A histidine projected from a loop at the edge of the binding site, beside a helix rich in alanine and leucine. The site belonged to an ArsR family transcriptional regulator from the Erythrobacter/Porphyrobacter group, and the design facing it was a helical minibinder of 73 residues. All structures and binding effects described here were predicted by computation, and none was measured.

Target sequence: MSLAAAAAAQLLTIQRLEVLQLLADQPSGSANDAALCEALNAMSHVVSRDRMRELLFWLQAQGALHVLDLRMSSGMIVATLTERGHDIARGRSRIAGVAAIDGREA

Starting binder sequence: MNEEILKIVREYLERKKKTSFYRIILIVFDQALEPLKEKGGKEPTKEEIEEAVEAIVKAMEEEARKAREEAAA

Backbone model:
Amino acid sequence: MSLAAAAAAQLLTIQRLEVLQLLADQPSGSANDAALCEALNAMSHVVSRDRMRELLFWLQAQGALHVLDLRMSSGMIVATLTERGHDIARGRSRIAGVAAIDGREA
Amino acid sequence: MNEEILKIVREYLERKKKTSFYRIILIVFDQALEPLKEKGGKEPTKEEIEEAVEAIVKAMEEEARKAREEAAA
């Protein structure tokens, strides 16, 4: 695998981790897809809403969060962390396809 | 990540005026390079590093383009 292909694969795993961490920062463990996009944008990491929805559905399939699909009524989807999702976001657990919490500590 | 790779990434992004991607690219490279070191692989060449940086920049710019299209719709 080329370095370029490996790096592209790792970008996705970072995006998945960042979403979990943003949700864990919410007192409720919940946020809608637009709010998550805004939060990533504030971290200089722009993703489309379509990409955010793909990230959320993938994480639901892993048991890390639940999606409530309100697109027909409110135009949004709402993600809520499961207990497993909280553990992954805090580094107490790991899954394949989500980046490790290893340090970029200053 | 060693200082030579870090310098190559920084210089490339400065040359292309894409330094806003620096933080994410460093995180990605740190994750991508660790498995290669564990397998005893060769150090990547400058060309390989720059190709990988360009790939990440293009992927992120595509997402930014899609986000702008969504907002305009």

Each trial mutated the binder's parent sequence, meaning the best design up to that point.

## Trial 1: Both binding helices and their loop

Binder I24->A, L36->F, P44->V and E70->I were made together. I24 had rested on target H45, P44 and marginally L36 on L3, and E70 had hydrogen-bonded to the backbone of R49 and D50. The variant was expected to be a much weaker binder. Although F36 packed on target S2, L3 and A6, A24 left H45 for S44 and I70 made no hydrogen bonds. These losses probably outweighed the gain.

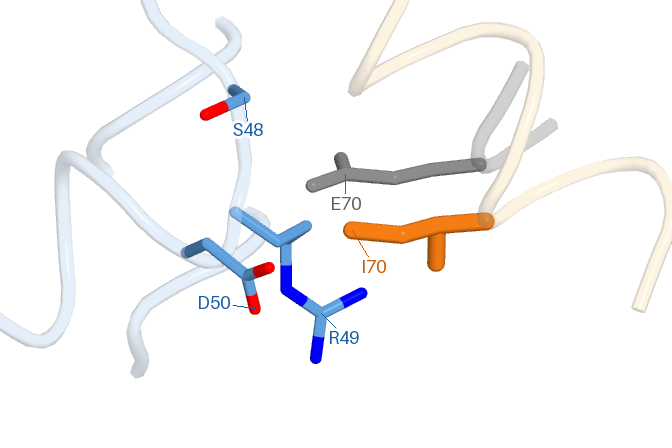
Binder E70->I near target S48, R49 and D50, with the old side chain gray, the new one orange and target residues blue. Each close-up shows one of several predicted models, with close polar atoms joined by dashes; the text follows the consensus of the predictions, so the two can differ.

## Trial 2: Two charges in helix 3

E63->Q and K66->N neutralized two binder residues. E63 had hydrogen-bonded to target S48 and packed on R51, while K66 lay against S48. A much weaker binder was expected. Q63 turned to target Q15 and N66 only grazed S48, so a looser hold on that loop was a possible cause.

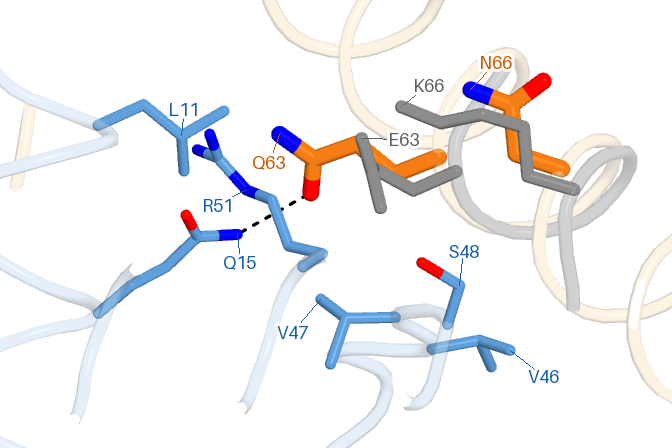
Binder E63->Q and K66->N with target L11, Q15, V46, V47, S48 and R51.

## Trial 3: Facing the target loop

A64->G and K66->R replaced binder residues that packed on target V46 and S48, respectively. The pair was expected to give a weaker binder. Both contacts faded, and glycine may also have destabilized the helix.

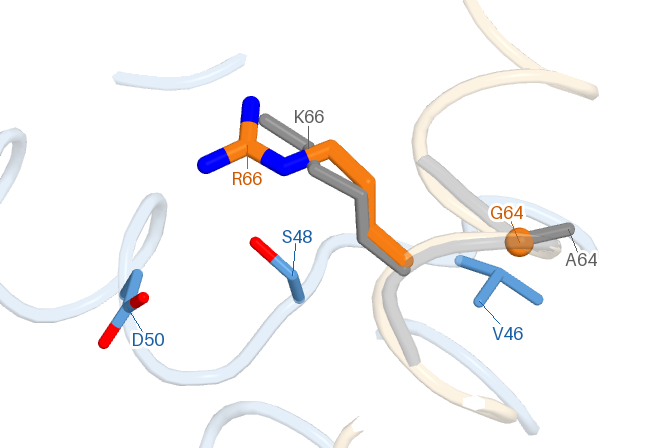
Binder K66->R and A64->G with target V46, S48 and D50.

## Trial 4: Near the target's N-terminus

F29->Y and L33->I altered binder helix 2, where F29 brushed target L3 and A7 and L33 packed on L3. The expectation was a much weaker binder, and no reliable complex emerged. An added hydroxyl or a branch close to the backbone may have disturbed hydrophobic packing.

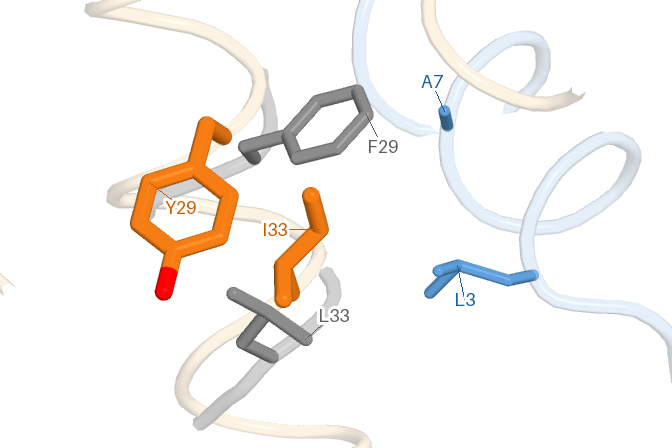
Binder L33->I and F29->Y beside target L3 and A7.

## Trial 5: Both ends of the interface

This trial combined A32->G, L36->M, E63->L and E70->D. Binder A32 had sat on target A6 and A7, L36 had skimmed L3, and the glutamates had hydrogen-bonded along S48 to D50. The result was expected to be a much weaker binder. With no dependable binding pose, the cause could not be traced to one mutation.

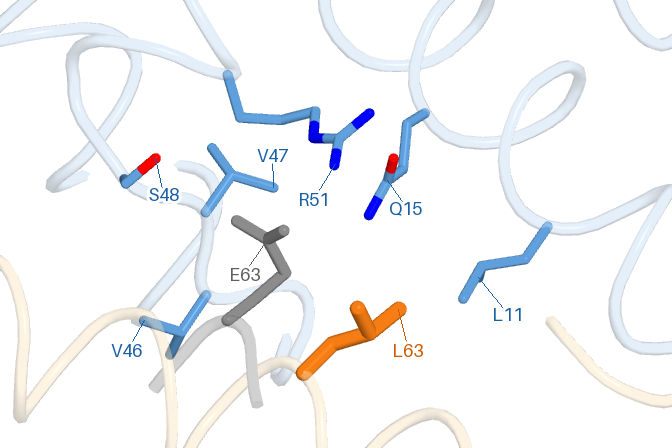
Binder E63->L with target L11, Q15, V46, V47, S48 and R51.

## Trial 6: Arginine to lysine

R23->K kept the charge of a helix 2 residue that lightly touched target M43. It was expected to make a weaker binder. K23 found no steady partner, perhaps because lysine is shorter and offers fewer hydrogen-bonding directions.

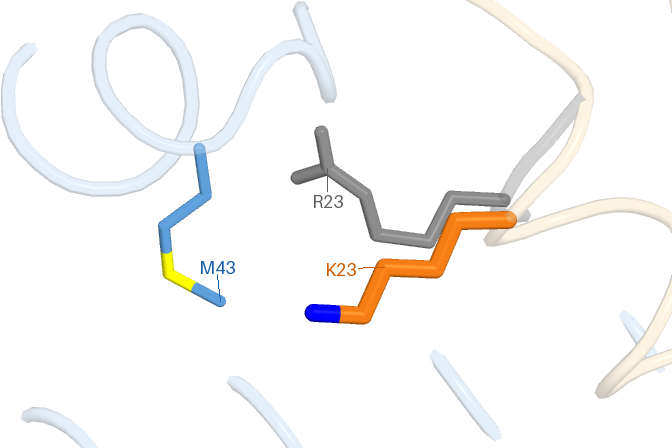
Binder R23->K beside target M43.

## Trial 7: Two arginines in helix 2

I27->R and E34->R were introduced together. Binder I27 had packed on target I14, whereas E34 had no steady contact. This variant was expected to be a stronger binder and became the parent sequence. R27 still lay on I14 but also formed a salt bridge with target E18, while R34 just reached A100 and D102. Arginine's long aliphatic stem and charged tip likely suited this boundary between greasy and acidic surfaces, although neither mutation was tested alone.

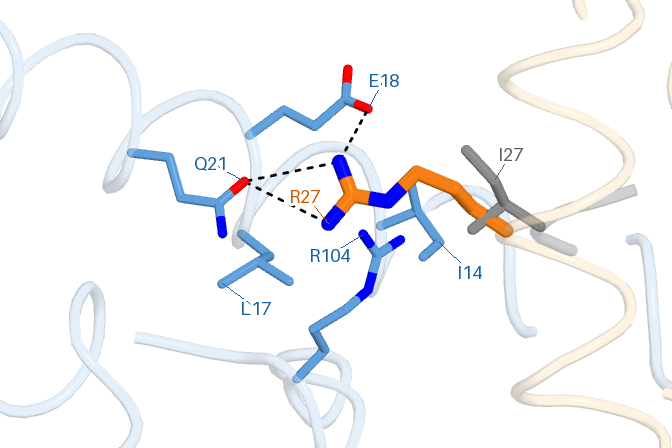
Binder I27->R with target I14, L17, E18, Q21 and R104.

## Trial 8: An isomer in helix 3

I56->L moved the branch point of a binder side chain resting on target A7. The expected outcome was a weaker binder. L56 reached target L11 as well, but binder R27, Q31 and A32 lost packing on target E18, A99 and A7, respectively. The new shape may have nudged helix 2 out of place.

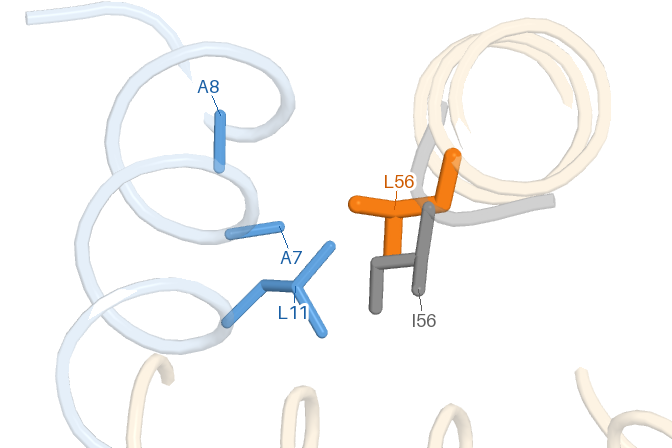
Binder I56->L with target A7, A8 and L11.

## Trial 9: A charge reversal

E63->K replaced a binder glutamate that, in this parent sequence, hydrogen-bonded to target S48 and formed a salt bridge with R51. The mutant was expected to be a much weaker binder. It had no credible pose, plausibly because R51 repelled the lysine.

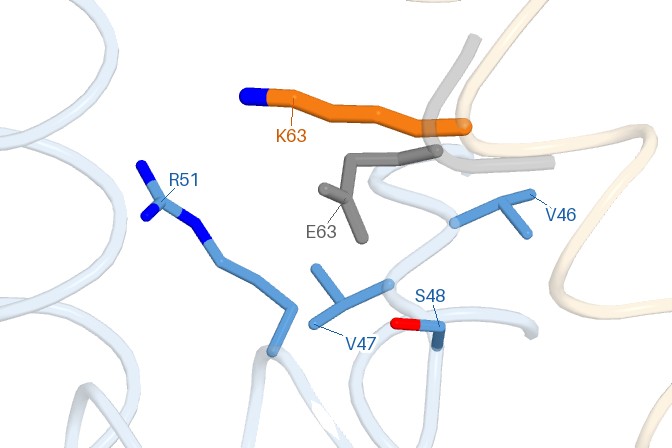
Binder E63->K near target V46, V47, S48 and R51.

## Trial 10: Positions 28 and 48

V28->F was paired with E48->D. Binder V28 had nestled against target A7 and L11, and E48 had grazed L3. Together they were expected to yield a much weaker binder. The pose shifted: F28 lay on target I14 and E18, D48 packed on L3, and binder R23 lost its links to E18 and M43. The ring was probably too large for valine's space.

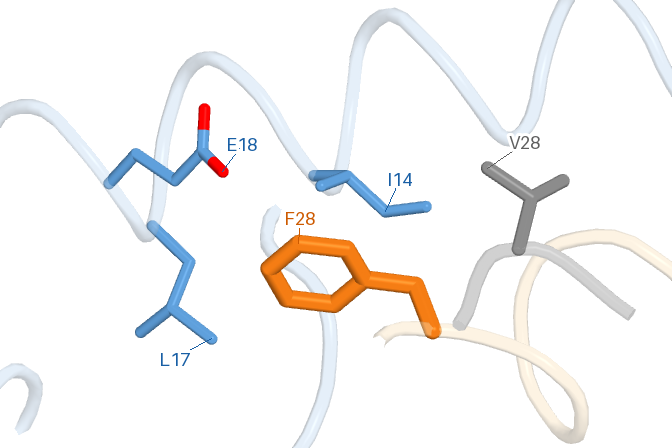
Binder V28->F with target I14, L17 and E18, the old binder laid onto the new pose.

## Trial 11: Redistributing bulk

I24->S, V28->W, Q31->S and A64->Y came next. Binder I24 had touched target H45, V28 had touched A7 and L11, and A64 had touched V46. Q31 had spanned target Q10, I14, A99 and A100, hydrogen-bonding to the A100 backbone. A far weaker binder was expected, with no convincing pose. The rings may have crowded tight spaces while the serines left gaps.

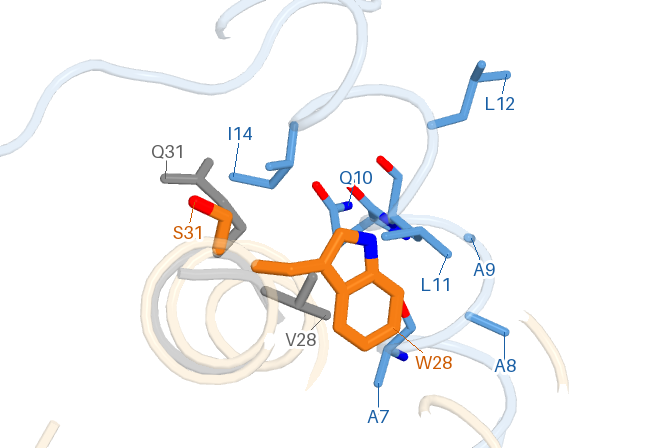
Binder V28->W and Q31->S with target A7 to L12 and I14, the variant laid onto the earlier design's pose.

## Trial 12: Glutamate to glutamine

E63->Q was now made alone, at the binder residue that bonded to target S48 and R51. It was expected to produce a stronger binder and was carried forward. Q63 kept only its packing on R51, and binder A67 settled against S48. These contacts did not explain the gain, though a neutral amide may be cheaper to bury. The loss in trial 2 therefore probably reflected K66->N or the different parent sequence.

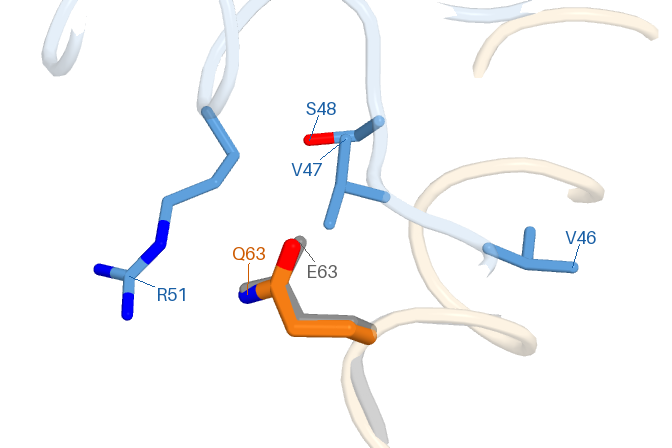
Binder E63->Q near target V46, V47, S48 and R51.

## Trial 13: Inner and outer positions

Y22->V, I56->L, M60->L and A73->Q were combined. Binder I56 had packed on target A7 and M60 on L11 and H45, while the other two lacked steady contacts. The combination was expected to be a stronger binder and became the parent sequence. L56 stayed on A7, L60 kept only L11, and binder Q63 exchanged target R51 for a hydrogen bond to Q15. V22 and Q73 made no steady contact. Since I56->L alone had been unfavorable, the leucines may have fitted better as a pair, or the other mutations may have compensated.

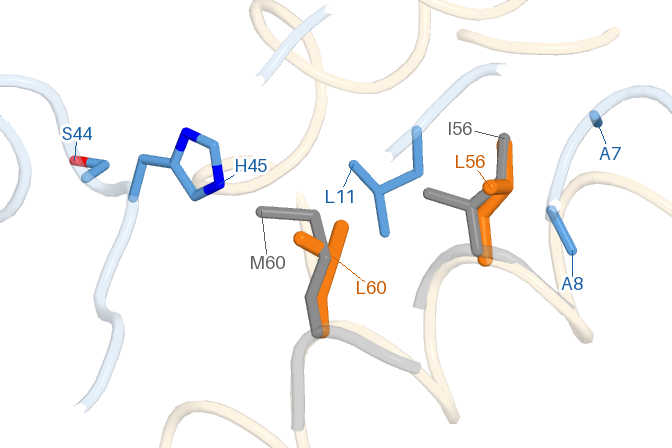
Binder M60->L and I56->L with target A7, A8, L11, S44 and H45.

## Trial 14: Around the rim

This trial made S20->N, L33->M, E48->D and E70->F. Binder S20 had brushed target S44, L33 and marginally E48 had touched L3, and E70 had hydrogen-bonded to the R49 and D50 backbone. The design was expected to be a much weaker binder. The first three positions kept similar contacts, but F70 merely packed on R49, and binder Q63 let go of target Q15. Lost hydrogen bonds were the likeliest cause.

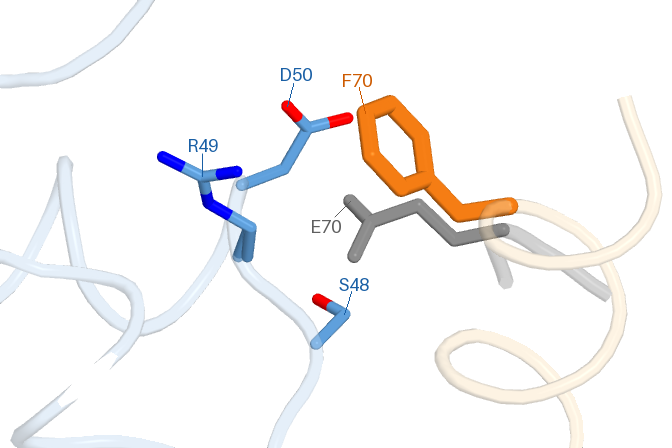
Binder E70->F near target S48, R49 and D50.

## Trial 15: Across the central patch

I24->P, Q31->N, R34->E and L60->T were made at once. Binder I24 had covered target L11, I14 and H45, and L60 had covered L11. Q31 had bonded to the target's A100 backbone, with R34 close to A100 and D102. The expectation was a much weaker binder. P24 and T60 left L11, N31 retained only Q10, E34 had no steady partner, and binder R23 lost its salt bridge to target E18. Proline probably distorted helix 2 as well.

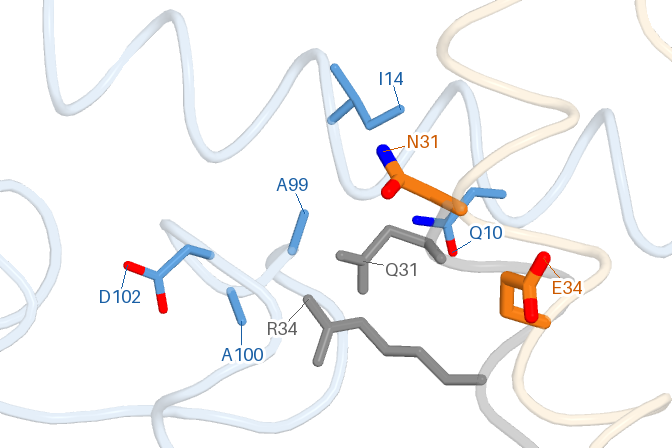
Binder Q31->N and R34->E with target Q10, I14, A99, A100 and D102.

## Trial 16: An isomer in helix 2

I24->L alone changed the binder residue lying on target L11, I14 and H45. The mutant was expected to be a much weaker binder. L24 lost I14, binder R23 lost its bonds to target E18 and M43, and R27 no longer packed on E18. Isoleucine's shape apparently helped hold both arginines in position.

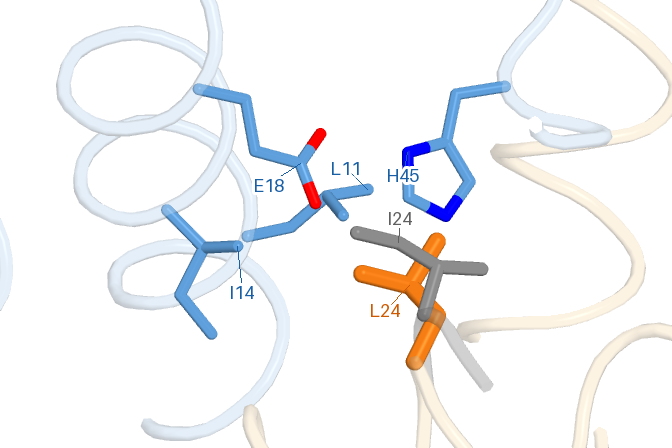
Binder I24->L with target L11, I14, E18 and H45.

## What the target wanted

The best design came from trial 13 and was expected to be a much stronger binder than the start. It carried Y22->V, I27->R, E34->R, I56->L, M60->L, E63->Q and A73->Q.

Final binder sequence: MNEEILKIVREYLERKKKTSFVRIILRVFDQALRPLKEKGGKEPTKEEIEEAVEALVKALEEQARKAREEAAQ

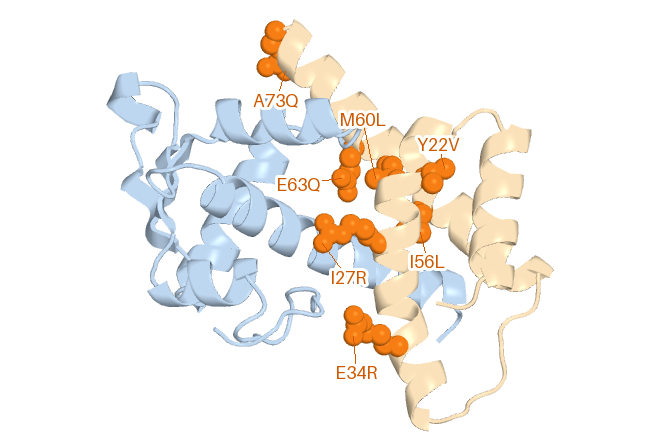
The final complex, with the target pale blue, the binder pale orange and side chains that differ from the start as orange spheres.

The predictions favored a closely fitted aliphatic center. Binder I24, V28, A32, L56 and L60 covered the target helix from A6 to I14, while L33, P44 and A52 enclosed target L3, and A64 met V46.

Around that center they favored long polar side chains: binder arginines at 23 and 27 for target E18, glutamine at 31 for the A100 backbone, a neutral glutamine at 63 near Q15 and R51, and glutamate at 70 for the R49 and D50 backbone.

The clearest things to avoid, each tested alone, were leucine at binder position 24 and lysine at 23 or 63. Aromatic rings at 28, glycine at 32 or 64, shorter residues at 31 and replacements for E70 were also disfavored, though only in combination with other mutations.